# Nanobody side chains at the surface of RecO

The target, DNA repair protein RecO from Paracoccaceae (possibly a single domain of it): MLDALGADADWPLMYLRWEMMLLEEIGFGLDLTTCAVTGSREDLAYVSPRSGRAVSRNAAGEWADRLLPLPLCLMGQGGASAGEVADGLRLTGHFLNAWLAPQLGHRPLPEARRRLVELLARAR

The starting binder, a nanobody: EVQLVESGGGLVQPGGSLTLSCAASGSTSNIHTMAWYRQAPGKKRELVAGILIDEVIHYMDSVKGRFTISRDNAKNSVYLQMNSLRAEDTAVYYCAATKAVRGGTDTYWGQGTLVTVSS

Predicted starting complex, target first:
Amino acid sequence: MLDALGADADWPLMYLRWEMMLLEEIGFGLDLTTCAVTGSREDLAYVSPRSGRAVSRNAAGEWADRLLPLPLCLMGQGGASAGEVADGLRLTGHFLNAWLAPQLGHRPLPEARRRLVELLARAR
Amino acid sequence: EVQLVESGGGLVQPGGSLTLSCAASGSTSNIHTMAWYRQAPGKKRELVAGILIDEVIHYMDSVKGRFTISRDNAKNSVYLQMNSLRAEDTAVYYCAATKAVRGGTDTYWGQGTLVTVSS
Repeated sequence: MLDALGADADWPLMYLRWEMMLLEEIGFGLDLTTCAVTGSREDLAYVSPRSGRAVSRNAAGEWADRLLPLPLCLMGQGGASAGEVADGLRLTGHFLNAWLAPQLGHRPLPEARRRLVELLARAR
Repeated sequence: EVQLVESGGGLVQPGGSLTLSCAASGSTSNIHTMAWYRQAPGKKRELVAGILIDEVIHYMDSVKGRFTISRDNAKNSVYLQMNSLRAEDTAVYYCAATKAVRGGTDTYWGQGTLVTVSS
């Protein structure tokens, strides 16, 4: 793997951040700064799976089950626990599958990525 | 590069109904939020209702149960059905659309349509 991914415990967070940057560079960047409905910066708890924009808990209301949870590690809060990174990779995986994979012949994301997400989820 | 044109405003009696319409034109790809705002004289502009492309809908408390927002993604249009209108609903109503652009989002506004609820 890359040298930046040595034995440092931060490498899964670095990989998640790389996937976020990849989405940005191909034009599918997530906008997690304000609520897509209200413009509020407070209590951003979800992400729209269609638009990649944050949604506050208040604006989501009864519709929250249509949205993806927003892990705190992507908000610059909390630690980069295995569970938070796994939740983040599920979020980025959704958009990679929805937006990038069709350009690559609708193939699934690499098996190694799926195994990483499962490993991190078990280490919660 | 998005132009928004509102229609449907006017004078209506208390208890009456109006439908506001807003059509987006121009560079309309990636519009993910459409919303209605209103501004009464001497007050701040306030969100009345918003609808995401995911069909997540949010209403301000005072209009819940009386107003219904909907969108037609094929026409890039948003509608506000206003029922049981009250004098306090009198305002200029603005359509807003937010689209994703590289590096963030852009929000576009219509010129507004006046709704007057009066005997």

The site combined target loop residues A36 to T38, R50, S51, W63 and L67 with strand residues S48 and R53 and helical residues A59 and R66. The nanobody approached it with its three binding loops, CDR1 to CDR3, and framework residue L47. Numbering runs sequentially along each chain and follows no antibody scheme.

All structures and all effects on binding were computed, not measured. Each trial mutated the current lead, the best nanobody up to that point.

## The loops facing target R66 and R53

In trial 1, E55→D produced tighter predicted binding. The glutamate had formed a salt bridge with target R66, whereas the shorter aspartate hydrogen-bonded to it through its own backbone. Binder H32 gained a hydrogen bond to target R53, and binder D54 and V56 reached target L67 and A60, respectively, so the benefit may have come from how the loops settled. This variant became the current lead.

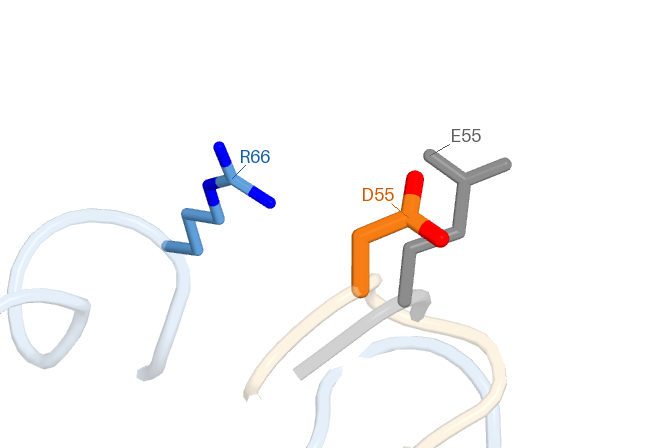
E55→D beside target R66, with the old side chain gray, the new one orange and the target blue. Each close-up shows one of several predicted models, with close polar atoms joined by dashes; the discussion ignores those that don't recur across predictions.

Swapped into the current lead in trial 2, T105→I severely impaired predicted binding. The threonine in CDR3 had rested against target R53, and with isoleucine the nanobody could not be placed reliably. A small polar side chain may have suited this charged neighbor better.

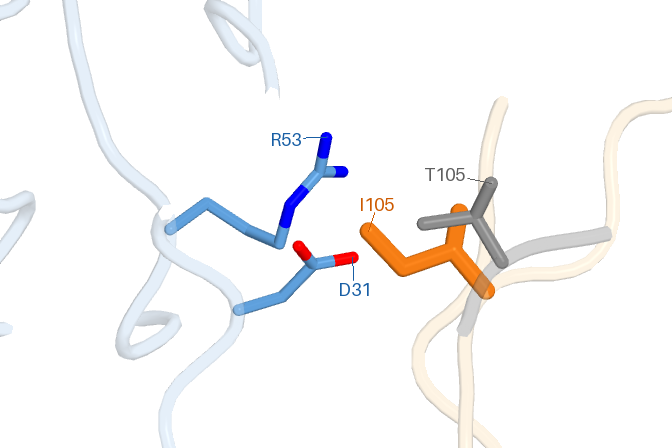
T105→I overlaid on the earlier pose, with target D31 and R53.

Carrying H32→N in trial 3, the modelled complex appeared less stable than the current lead. Asparagine kept this CDR1 position's contact with target S51 and its hydrogen bond to target R53, but lacked the ring's packing against that arginine. Binder V56 also lost target A60. Keeping the hydrogen bond was apparently not enough.

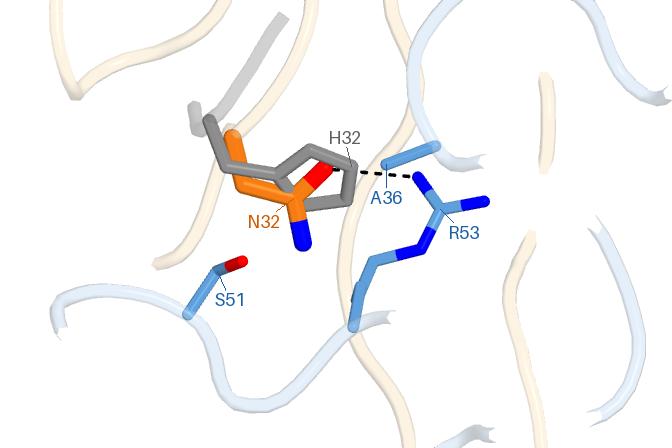
H32→N with target A36, S51 and R53.

What D55→Y produced in trial 4 was essentially unaltered predicted binding. Tyrosine kept the backbone hydrogen bond to target R66, which requires no acidic side chain. Binder H32 lost its bond to target R53, and binder D54 its packing against target S48 and L67, at no evident cost. The current lead retained D55.

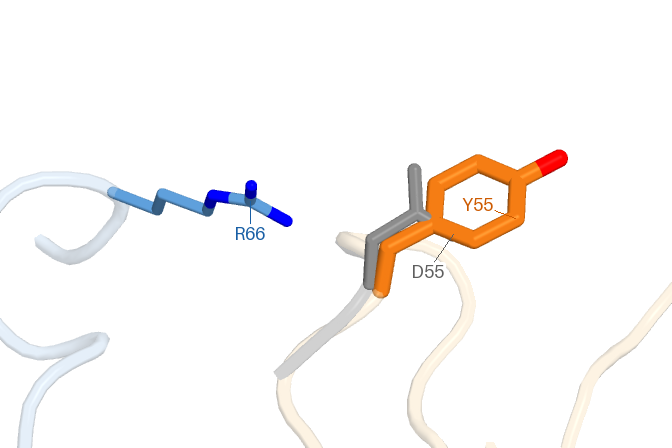
D55→Y beside target R66.

Introduced in trial 5, T105→Y sharply weakened predicted binding. Where threonine had touched target R53, tyrosine left no dependable model of the complex. Since tyrosine also has a hydroxyl, added bulk was a plausible problem for both replacements.

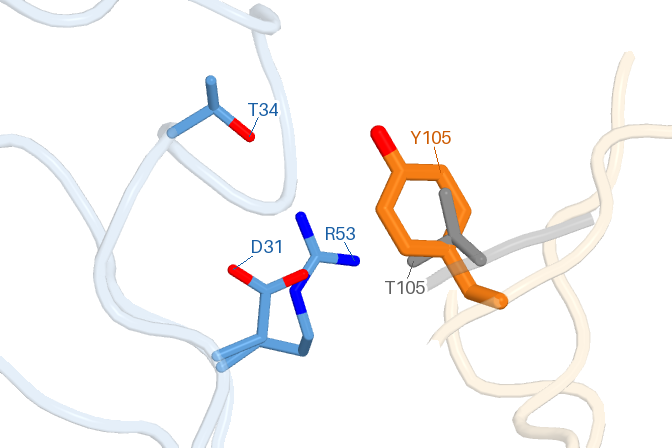
T105→Y overlaid on the earlier pose, with target D31, T34 and R53.

## Around target V37 and S51

With L52→F + H58→T + R102→W in trial 6, the complex was predicted to be far less stable. In CDR2, L52 had lain against target A36 and V37, and H58 against target V37, T38 and A59. In CDR3, R102 had hydrogen-bonded to the backbone of target E25. No reliable arrangement emerged, and the cost could not be assigned to any one mutation.

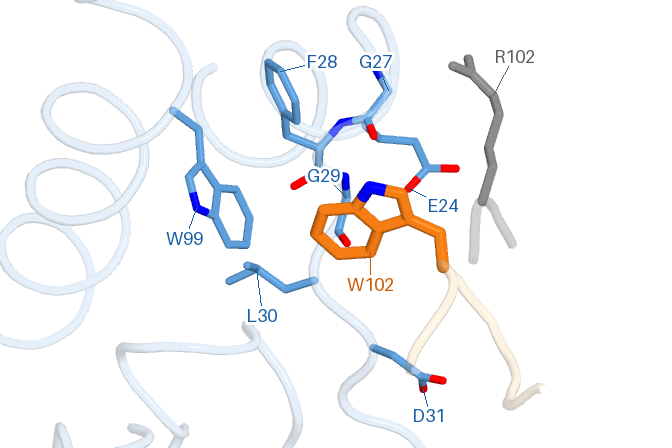
R102→W overlaid on the earlier pose, with target E24, G27 to D31 and W99.

In trial 7, H32→I gave tighter predicted binding. Isoleucine stayed against target S51 but gave up histidine's packing and hydrogen bond with target R53. That arginine also lost its packing with binder T105 and bonded instead to the backbones of binder V101 and G104, perhaps a more favorable arrangement. I32 joined D55 in the current lead.

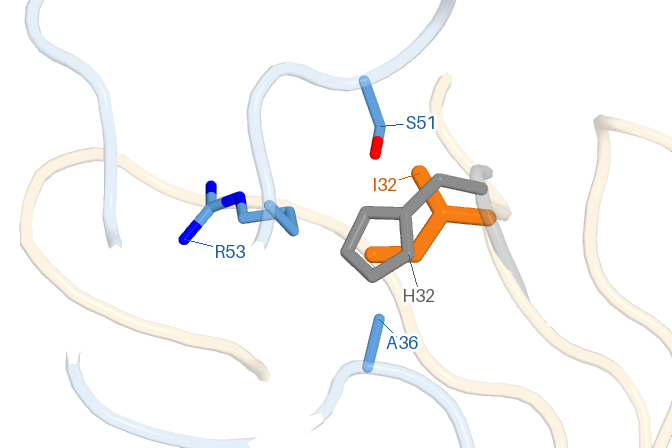
H32→I with target A36, S51 and R53.

## CDR2 at target S48 and R50

Carrying D54→E + D55→Q + D106→E in trial 8, the modelled complex appeared much less stable. Binder D54 had hydrogen-bonded to target S48 and the backbone of target R50, and binder D55 to target R66, while D106 in CDR3 had no steady partner. The variant had no trustworthy pose to show which change mattered.

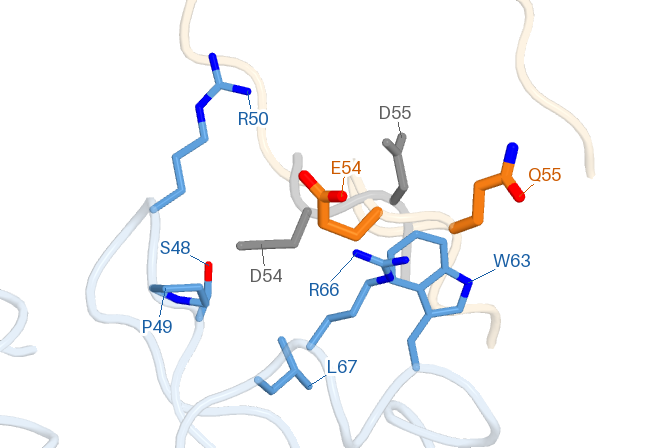
D54→E + D55→Q with target S48, P49, R50, W63, R66 and L67.

In trial 9, I32→H + D54→E + D106→E produced far weaker predicted binding. The nanobody shifted, and its residue 32 moved from target S51 to target V37. Binder E54 still touched target S48 but hydrogen-bonded to target S51, and binder E106 remained unengaged. Backbone bonds from binder I53 to target R50, and from binder V101 and G104 to target R53, disappeared, which may explain the loss.

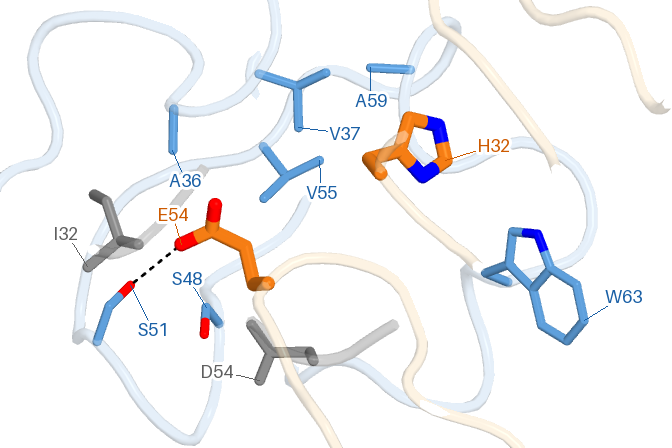
D54→E + I32→H with target residues including A36, V37, S48 and S51.

Swapped in alone in trial 10, D54→E impaired predicted binding. The longer acid kept the hydrogen bonds to target S48 and R50, reached target P49 and added a backbone bond to target R66, while binder I32 gained contact with target R53. Binder I53, however, lost its backbone bond to target R50. The added contacts did not make a better design, and D54 stayed.

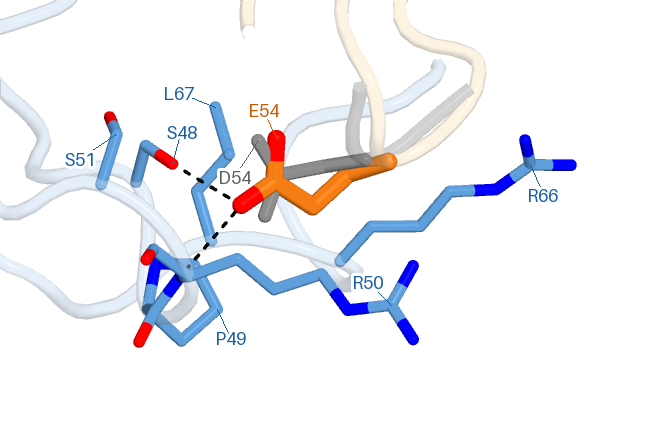
D54→E with target S48 to S51, R66 and L67.

With D54→E + V101→L + T105→Y in trial 11, the computed complex appeared far less stable. Binder D54 had held target S48 and R50, while target R53 had bonded to the backbone of binder V101 and only grazed binder T105. The new contacts could not be established. T105→Y was a reasonable suspect, having been very costly alone in an earlier lead.

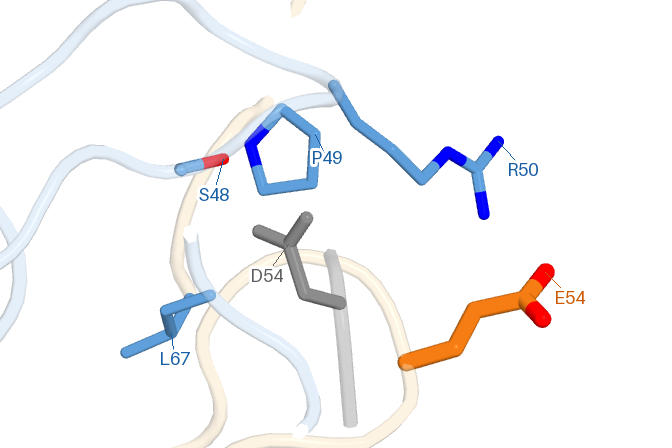
D54→E overlaid on the earlier pose, with target S48, P49, R50 and L67.

What L52→I + D54→R + R102→L produced in trial 12 was much weaker predicted binding. Binder L52 had covered target V37, and binder R102 had only brushed target G27. Arginine at binder position 54 would put a long positive side chain where an acid had bonded near target R50. Repulsion was possible, but the variant had no reliable pose and no mutation was isolated.

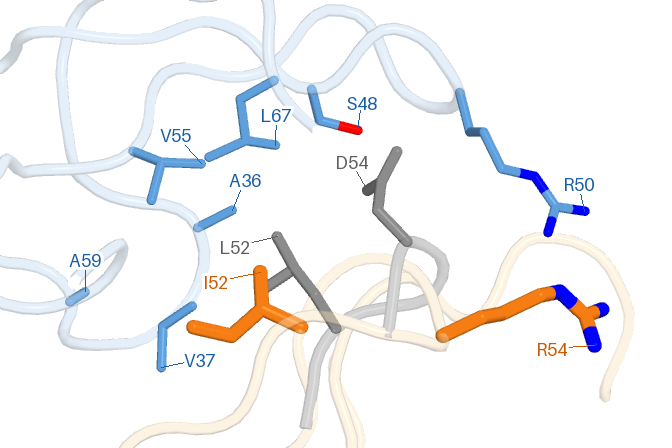
D54→R + L52→I overlaid on the earlier pose, with target residues including V37, S48 and R50.

## Backbone contacts at target A36 and R66

Placed in the current lead in trial 13, T33→D greatly impaired predicted binding. This CDR1 threonine had hydrogen-bonded to the backbone of target A36, and the variant could not be positioned with confidence. A hydroxyl can donate a hydrogen bond whereas a charged aspartate cannot, which may account for the difference.

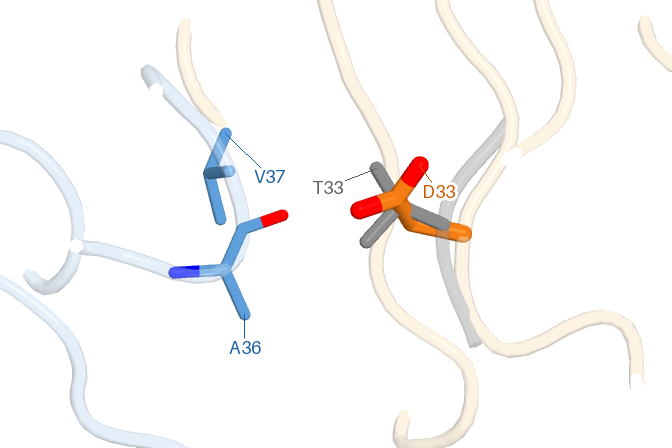
T33→D overlaid on the earlier pose, with target A36 and V37.

Carrying D55→Q in trial 14, the modelled complex appeared far less stable. Aspartate had bonded to target R66 through its backbone, and glutamine yielded no dependable pose. The contacts did not explain this, nor did lost charge alone, since neutral tyrosine had been tolerated earlier.

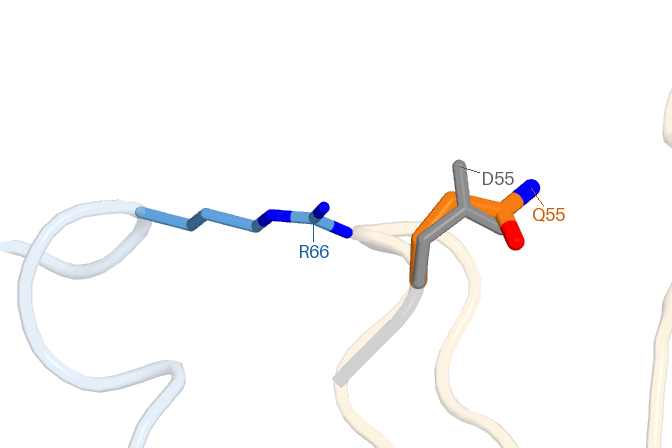
D55→Q beside target R66.

## The surface from target W63 to V37

In trial 15, D54→L + D55→F + V56→L gave far weaker predicted binding. Binder V56 had nestled among target A60, W63 and L67, and binder D55 had bonded to target R66. A leucine side chain at binder position 54 could not hydrogen-bond to target S48 or R50. This more hydrophobic CDR2 had no convincing placement, and the individual effects remained unresolved.

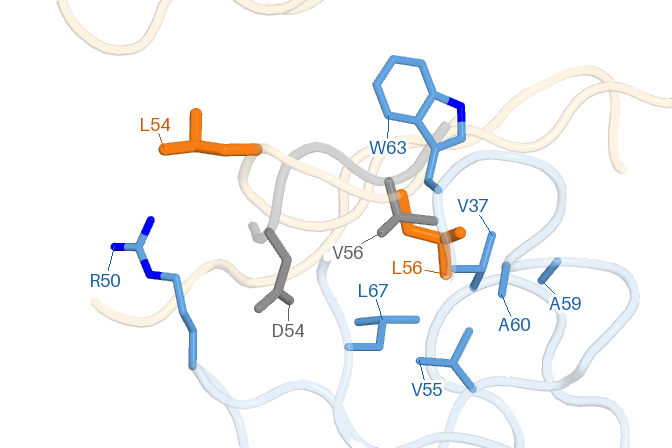
V56→L + D54→L overlaid on the earlier pose, with target residues including R50, A60, W63 and L67.

Swapped in together in trial 16, I32→H + D54→E + T98→H boosted predicted binding. Binder H32 touched target A36 and R53 as well as S51. Binder E54 kept the bonds to target S48 and R50, traded target L67 for P49 and added a backbone bond to target R66. In CDR3, H98 grazed target A36 and V37, where threonine had had no steady contact. Binder V56 gained target R66, while binder I53 lost its backbone bond to target R50.

All three mutations entered the current lead. D54→E had hurt alone, and trial 9 had paired it with I32→H in different company, so the benefit seemed to depend on the combination. The faint contacts of binder H98 did not explain it.

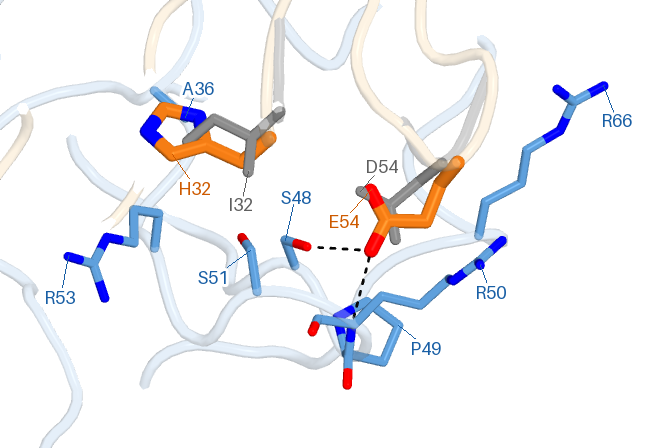
D54→E + I32→H with target A36, S48 to S51, R53 and R66.

With L52→Y in trial 17, the complex was predicted to be much less stable. Leucine had fitted against target V37, and tyrosine left the binding arrangement uncertain. A rigid ring may have been too large here, which would also fit the phenylalanine variant in trial 6.

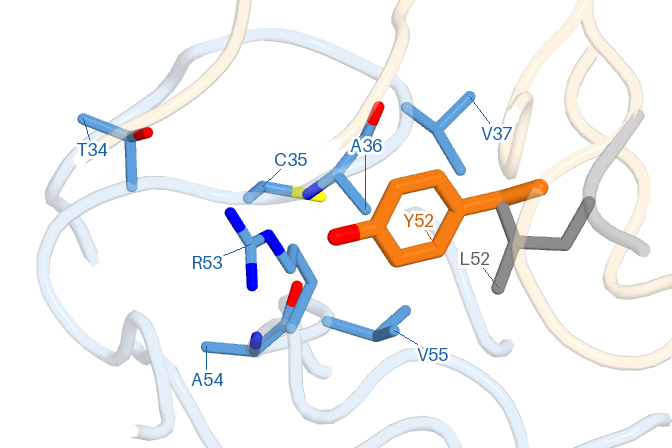
L52→Y overlaid on the earlier pose, with target T34 to V37 and R53 to V55.

## The whole interface

The best design came from trial 16 and differed from the start by D54→E + E55→D + T98→H. Its predicted binding was far better than the start's, and its interface was modelled with moderate confidence.

Its sequence: EVQLVESGGGLVQPGGSLTLSCAASGSTSNIHTMAWYRQAPGKKRELVAGILIEDVIHYMDSVKGRFTISRDNAKNSVYLQMNSLRAEDTAVYYCAAHKAVRGGTDTYWGQGTLVTVSS

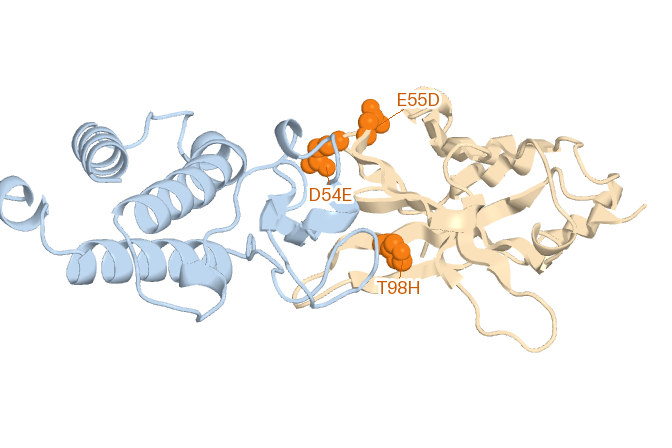
The final complex, with the target pale blue, the binder pale orange and the side chains that differ from the start as orange spheres.

The predictions favored an interface centered on CDR2. Binder L52 and H58, with framework L47, covered target V37, binder I53 lay against target R50, and binder V56 and I57 gave target W63 aliphatic partners. Binder position 54 suited an acid bonding to target S48 and the R50 backbone, with glutamate coming out ahead only alongside binder H32 and H98. At binder position 55, aspartate was preferred to glutamate, and tyrosine was tolerated.

Around this core, the predictions favored threonine at binder positions 33 and 105, histidine or isoleucine over asparagine at 32, and a CDR3 backbone able to hydrogen-bond to target R53. They argued against tyrosine at binder position 52, aspartate at 33, glutamine at 55 and bulkier side chains at 105. Arginine and leucine at 54 also fared badly, although each was tried only in combination.